# Fitting a minibinder to a Chryseobacterium DUF3828 protein

How can a few helices grip a surface where greasy side chains lie among acidic groups and exposed loop backbone? The binder must cover the nonpolar parts while leaving the polar ones a partner or access to water. That is the problem this site on a DUF3828 domain-containing protein from Chryseobacterium poses for a 65-residue minibinder.

Target sequence: MKQLFFCLSILLVFTSCKNKEAKPKTSTDAEITQKVNTLYTTYGKSSDVIYGKPITKDLFSNELEKTFQEAINISKADVEKVKKSDHPTDKPLLMEGSTFTSLYEGFTTYKIKSIDVTESTKPVGMMANVTVDFENSQVSPKITWTDTVHLVNAIDSGWKVDNITFSDKQAAGKDLKSNLQSFISGAKK

Starting binder: DELFEEFKKRAPDFKNREELLEEFFKLRQKYFKKNGLPDDPDNILLFYSIVYKRFGEPFLKEYFQ

This is the structural model for those sequences.
């Protein structure tokens, strides 16, 4: 009797699961998390990655990608200019340190703390603010800080990183867009 | 769906962006009500994928930038 009841319970569970499995699920938080993880696993460990590979597809908003590509192009052109100059061992204009987080030396670990999703009307779509806690344990005492990743999802464009707000305590600049624009602006002098 | 086609036909006649967005969010509300969908981020994003498919990129670029 108990074994027959147990077998019936298993069959009912499988039947219920089959009926519920007809509806696919996609979590907005999972998609946003995947983009933030792609950002920091691709670019968070070394500034050299910025120059060694094409900008990762579908990661950045169109505006941010364009600004980032312009900064890269300026650096690559200056490397060639210095190479052909009277002082070919001079240091070219480069984006140095950690471009995508507050601390110049970078991080050893990070953790997504919170995701806040809201609607947008400019552009029409959705926005997300992702709070990310960082640690660098390669220094003593270890340093911790928090950055905010700003993502946009214009009508079915997918989630894209649009900016990063930095920690006042650990960063020289306030955000990624401003830092990139300052680099570009300074290079035109 | 006739809701989406009615919106597309009316879009050139809206006076400004505010009226366009007001009527667009009414379209979304009608869609959610008709389909028994709660107003949450997953359903809003699903609605936007339908909008993209139904309206097409040139229409969206002209009216929703």
């Amino acid at each position: 009797m108990k074994q027959l009841f147990f077998c019936l319970s298993i069959l009912l569970v499988f039947t219920s699961c089959k009926n519920k499995e007809a509806k696919p699920k996609t979590s907005t938080d999972a998609e946003i998390t995947q983009k933030v993880n792609t950002l920091y696993t691709t670019y968070g460990k070394s500034s050299d990655v910025i120059y060694g590979k094409p900008i990762t597809k579908d990661l950045f908003s169109n505006e941010l990608e364009k600004t980032f590509q312009e900064a890269i192009n300026i650096s690559k052109a200056d490397v060639e200019k210095v190479k052909k100059s009277d002082h070919p061992t001079d240091k070219p204009l480069l984006m140095e340190g950690s471009t995508f987080t507050s601390l110049y030396e970078g991080f050893t670990t990070y953790k997504i703390k919170s995701i806040d999703v809201t609607e947008s009307t400019k552009p029409v779509g959705m926005m997300a603010n992702v709070t990310v806690d960082f640690e660098n344990s390669q220094v003593s005492p270890k340093i911790t800080w928090t950055d905010t990743v700003h993502l946009v999802n214009a009508i079915d464009s997918g989630w894209k990183v649009d900016n990063i707000t930095f920690s006042d305590k650990q960063a020289a600049g306030k955000d990624l867009k401003s830092n990139l624009q300052s680099f570009i602006s300074g290079a035109k002098k | 769906d006739e809701l989406f086609e009615e919106f597309k036909k009316r879009a050139p006649d809206f006076k400004n962006r505010e009226e366009l967005l007001e009527e667009f969010f009414k379209l979304r509300q009608k869609y959610f009500k008709k389909n028994g969908l709660p107003d949450d981020p997953d359903n809003i994003l699903l609605f936007y994928s339908i909008v993209y498919k139904r309206f097409g990129e040139p229409f969206l670029k002209e009216y929703f930038q």

Every structure and binding outcome here comes from computational prediction rather than measurement. Each variant changes the reference, meaning the best binder so far, and is compared with it.

## 1. F24→R, R28→G and Y48→F

Q: In binder helix 2, F24 touches target V124 and R28 forms a salt bridge with target E119. In helix 3, Y48 lies against target G125, M126 and I155. What if they become arginine, glycine and phenylalanine, respectively?

A: The variant ranks far worse and cannot be placed reliably on the target. Losing both a nonpolar contact and a charge pair may explain this, but no single change can be blamed.

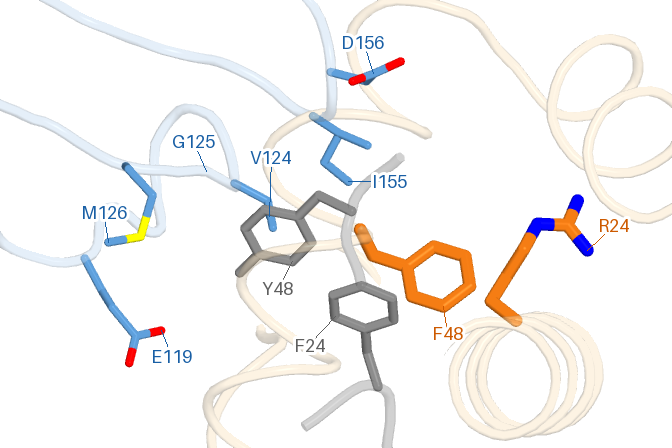
Y48→F and F24→R laid onto the earlier pose, with old side chains gray, new ones orange, and target residues, including E119, V124, M126 and I155, blue. These views use one predicted model apiece and draw its polar contacts as dashes; the text counts only contacts that most of the models share.

## 2. Y48→R

Q: Can arginine alone replace the binder's Y48 ring against target G125, M126 and I155?

A: Predicted binding is weaker, and no dependable pose emerges. A flexible, charged side chain probably suits this largely nonpolar patch poorly.

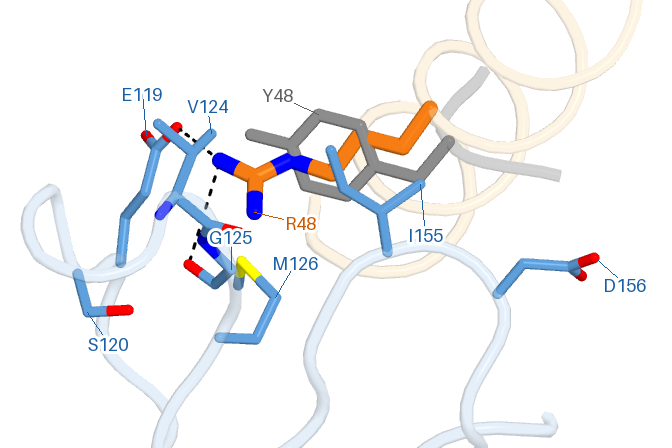
Y48→R beside target residues including G125, M126 and I155.

## 3. F24→Y, R28→V and L45→V

Q: Binder F24 meets target V124, binder R28 pairs with target E119, and L45 in binder helix 3 nestles against target T28, M126 and W159. How do a tyrosine and two valines fare in their places?

A: They rank far lower, leaving the binding geometry uncertain. Valine may be too short to fill leucine's space and cannot form a salt bridge, though the three effects are not separable.

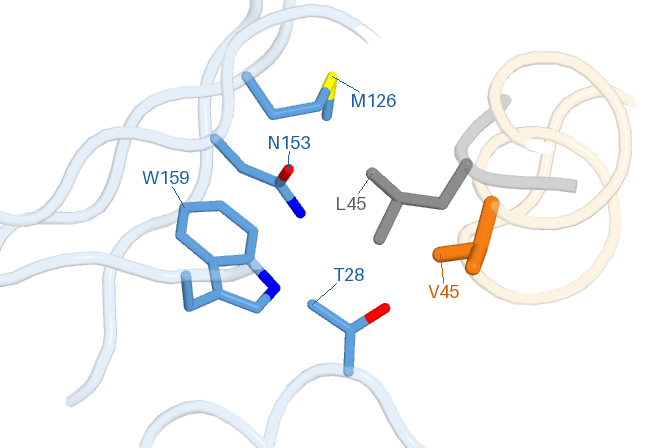
L45→V laid onto the earlier pose, with target T28, M126, N153 and W159.

## 4. V51→K

Q: V51 in binder helix 3 rests on target I155. What does lysine do here?

A: The change is predicted to be harmless, with about the same rank, and is not kept. K51 has no lasting target contact, and the pose shifts. Among other adjustments, binder L21 replaces F24 against target V124, and binder L45 trades target T28 for N153. The valine's contact appears dispensable.

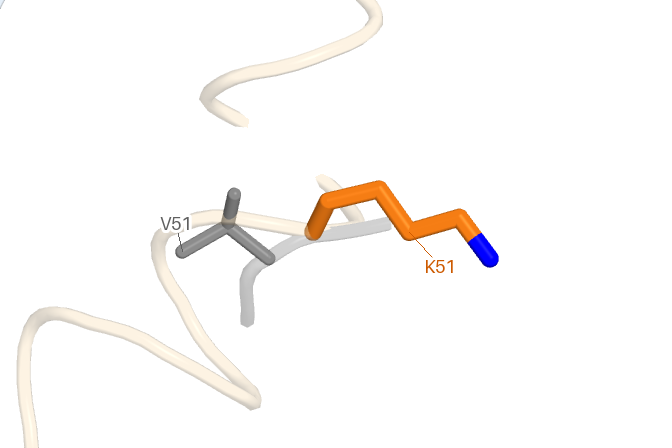
V51→K with the old binder laid onto the new pose and no target residue near enough to draw.

## 5. F64→L

Q: F64 in binder helix 4 only grazes target V124. What happens with the smaller leucine?

A: This variant ranks higher and becomes the reference. L64 packs against target V124 and forms a backbone-to-backbone hydrogen bond with it, while binder V51 loses touch with target I155. Leucine plausibly lets the two main chains approach more closely than the rigid ring does.

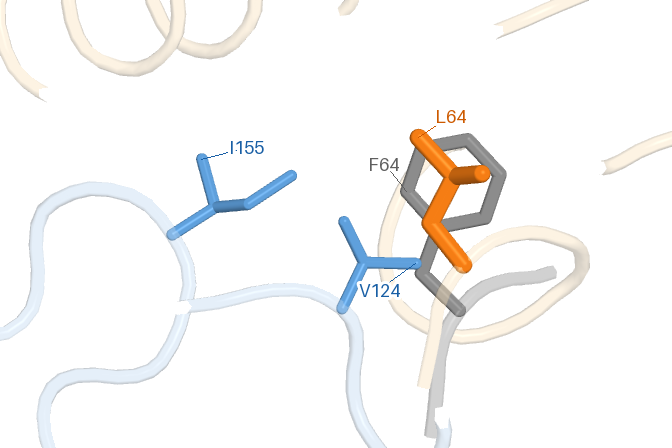
F64→L with target V124 and I155.

## 6. D39→K, Y48→H and Q65→G

Q: In the reference, binder loop residue D39 has no stable target contact. Binder Y48 lies on target V124, G125 and I155, and the binder's terminal Q65 brushes target K122 and P123. What follows from lysine, histidine and glycine at these positions?

A: Predicted binding is stronger, and all three changes carry forward. K39 forms a salt bridge with target E119, H48 covers target G125, M126 and I155, and G65 still only brushes its neighbours. The new charge pair is an appealing explanation, but the compact histidine ring or the glycine could also contribute.

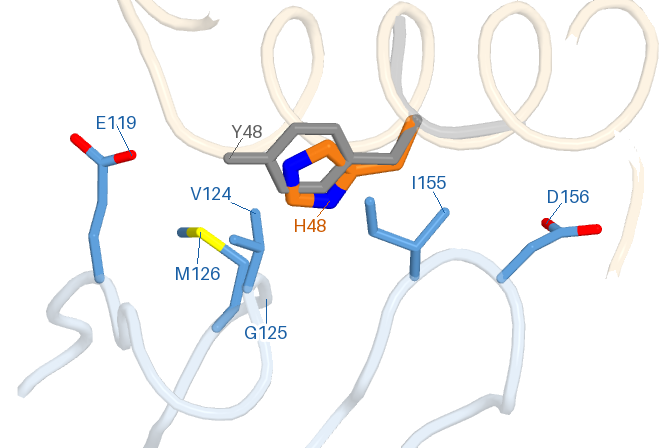
Y48→H among target E119, V124, G125, M126, I155 and D156.

## 7. R28→Q

Q: Binder R28 still makes its salt bridge with target E119. What if neutral glutamine takes over?

A: The rank is essentially unchanged, and the reference keeps arginine. Q28 hydrogen-bonds to target E119, so a neutral partner seems sufficient, perhaps because binder K39 already offers a positive charge.

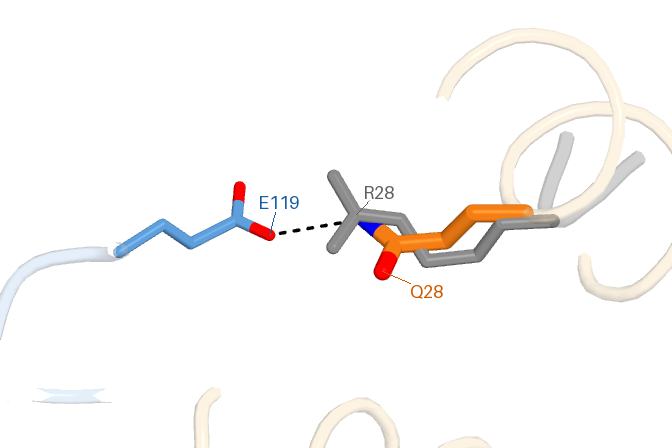
R28→Q with target E119.

## 8. F25→S

Q: F25 in binder helix 2 leans on target T121. How does a small, polar serine compare?

A: It ranks worse. S25 makes no persistent contact with the target. Although threonine has a hydroxyl, it also offers a methyl group for packing, and serine is probably too short to reach either.

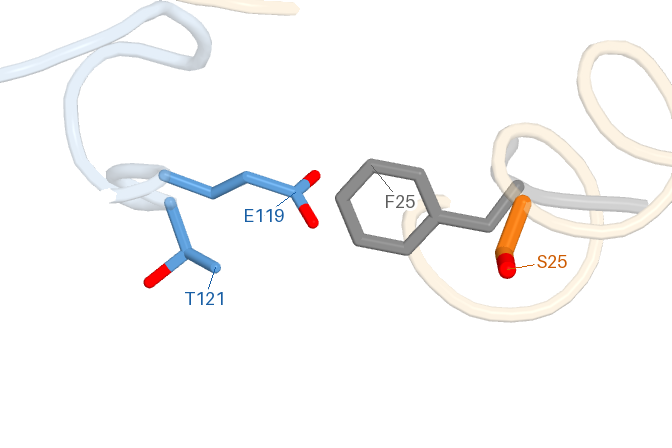
F25→S with target E119 and T121.

## 9. R17→V

Q: R17 in binder helix 2 hydrogen-bonds to the backbone of target T121. What is the effect of valine?

A: The variant is expected to be a much weaker binder, and its placement is unresolved. Valine's side chain has neither arginine's reach nor its hydrogen-bond donors, which suggests that this link helps anchor the target loop.

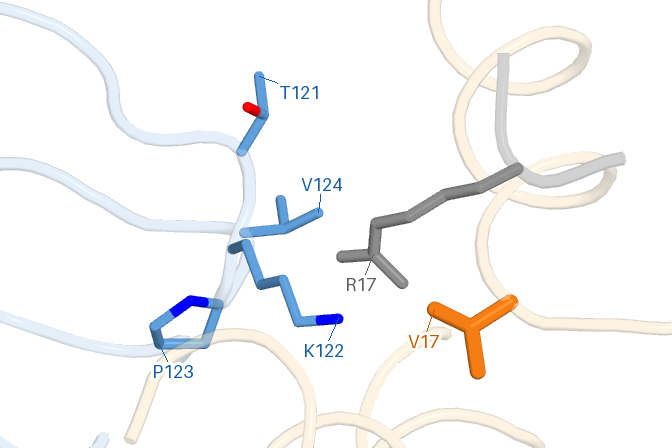
R17→V laid onto the earlier pose, with target T121, K122, P123 and V124.

## 10. H48→K

Q: Binder H48 sits against target G125, M126 and I155. Can lysine play the same part?

A: Lysine is predicted to be very harmful, and there is no trustworthy pose to inspect. As with arginine earlier, the likely cost is putting a long, charged chain where a ring lies against nonpolar surface.

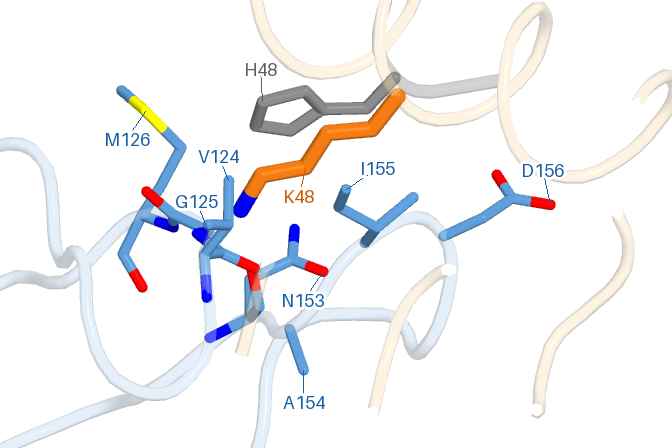
H48→K laid onto the earlier pose, with target residues including G125, M126 and I155.

## 11. H48→F, V51→L and G65→L

Q: Binder H48 contacts target G125, M126 and I155, binder V51 again touches target I155, and binder G65 skims target K122 and P123. What if all three become larger and greasier?

A: The combination ranks far lower. Yet F48 keeps histidine's contacts and adds target V124, L51 stays on target I155, and L65 reaches target P123 and I155. These contacts do not explain the drop.

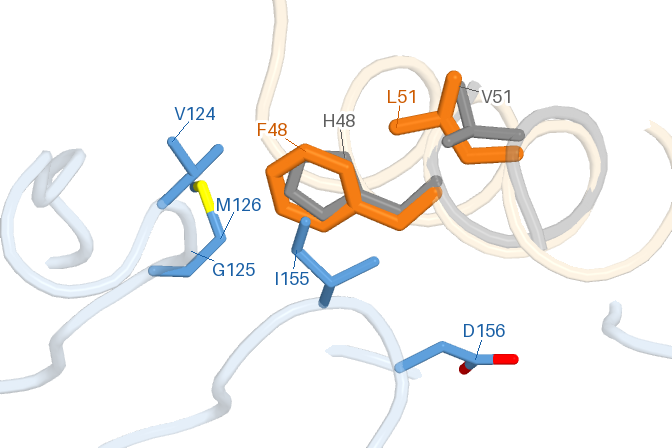
H48→F and V51→L, with the old binder laid onto the new pose, near target V124, G125, M126, I155 and D156.

## 12. H48→N

Q: Asparagine shares some of histidine's hydrogen-bonding ability. How does it serve where binder H48 meets target G125, M126 and I155?

A: Weaker binding is predicted. N48 retains target I155 but loses G125 and M126, suggesting that polarity alone cannot replace the ring's breadth.

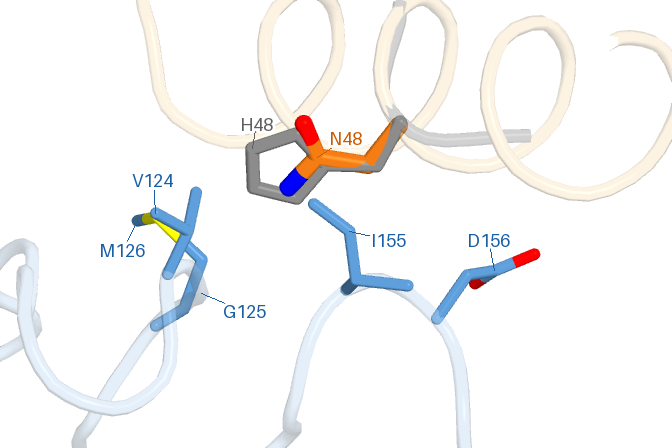
H48→N with target V124, G125, M126, I155 and D156.

## 13. L60→V

Q: L60 in binder helix 4 presses on target I155. What comes of shortening it to valine?

A: The change is predicted to be helpful and joins the reference. V60 still touches target I155, and binder Y52 now does too. A smaller side chain may give the helices room to settle around that isoleucine.

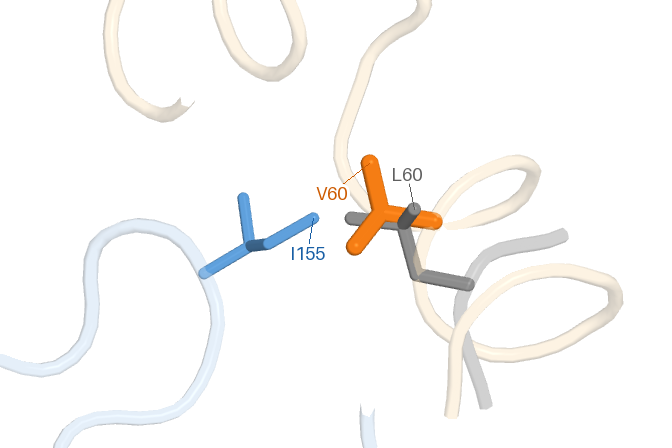
L60→V with target I155.

## 14. R17→E, I44→S and Y52→N

Q: Binder R17 bonds to the backbone of target T121 but lies near the target's similarly charged K122. In binder helix 3, I44 touches target E119 and M126, while Y52 touches target I155 and D156. How do glutamate, serine and asparagine perform?

A: Predicted binding is far weaker. E17 scarcely reaches target T121 and K122, and S44 keeps only target M126. N52 contacts and hydrogen-bonds to target D156 but leaves I155. The lost backbone bond and packing probably outweigh the new bond and any relief of repulsion, although each change's share is unknown.

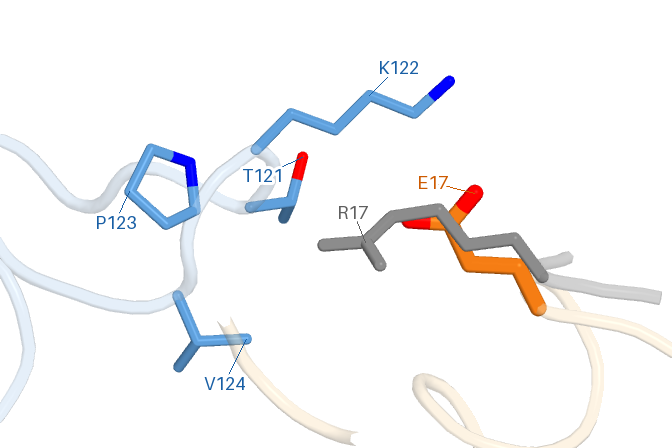
R17→E with target T121, K122, P123 and V124.

## 15. D42→G, I44→R and L64→I

Q: D42 in binder helix 3 hydrogen-bonds to the backbone of target S27 and T28 and to that threonine's side chain. Binder I44 lies against target E119 and M126. Binder L64 touches target V124 and I155 and bonds to the valine's backbone. What do glycine, arginine and isoleucine bring?

A: This variant ranks much worse, with no reliable arrangement on the target. Glycine removes the aspartate's hydrogen-bonding group, arginine may crowd target M126, and isoleucine may disturb the backbone pairing. Any of these could contribute.

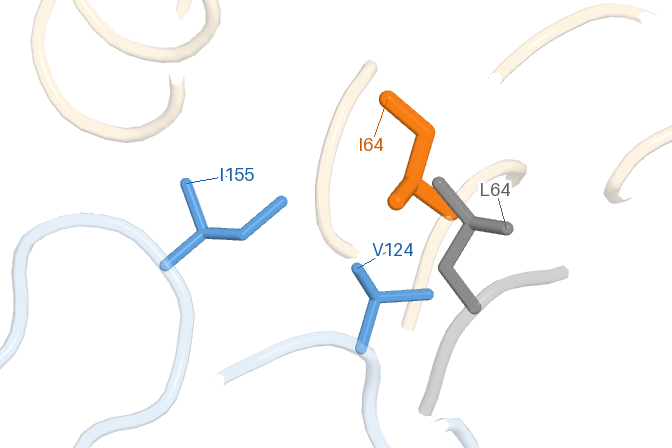
L64→I with target V124 and I155.

## What this target wants from a binder

The best design is variant 13, which carries D39→K, Y48→H, L60→V, F64→L and Q65→G. It ranks far higher than the start, and its interface is predicted with confidence.

Final binder: DELFEEFKKRAPDFKNREELLEEFFKLRQKYFKKNGLPKDPDNILLFHSIVYKRFGEPFVKEYLG

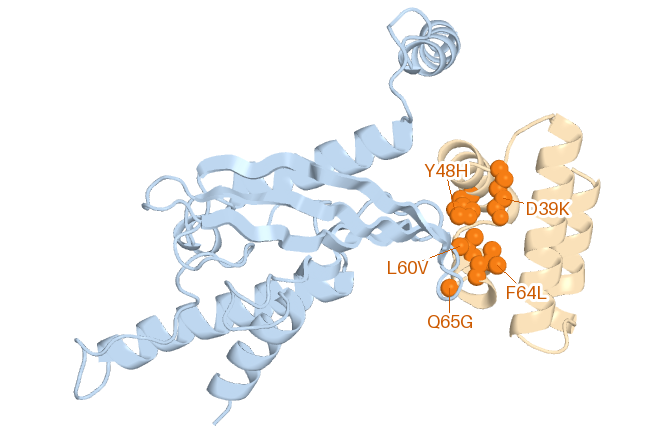
The final complex, with the target pale blue, the binder pale orange and side chains that differ from the start as orange spheres.

The predictions favor hydrogen bonds to the target's backbone, supported by nonpolar packing. Along the target loop, that means arginine at binder position 17 and a large hydrophobe at 25 for target T121, with leucine at binder position 64 for target V124. Binder L21 and F24 line the same loop, D42 bonds to target S27 and T28, and binder I44 and L45 cover target M126, though none of these five is tested alone.

Around target I155, fit appears to matter more than bulk: the favored binder has histidine at 48, tyrosine at 52 and valine at 60. Opposite target E119, it has lysine at 39 and a hydrogen-bond donor at 28, where arginine and glutamine rank alike.

The predictions argue against lysine, arginine or asparagine at binder position 48, against valine at 17 or serine at 25, and against assuming that extra hydrophobic contact makes a better design.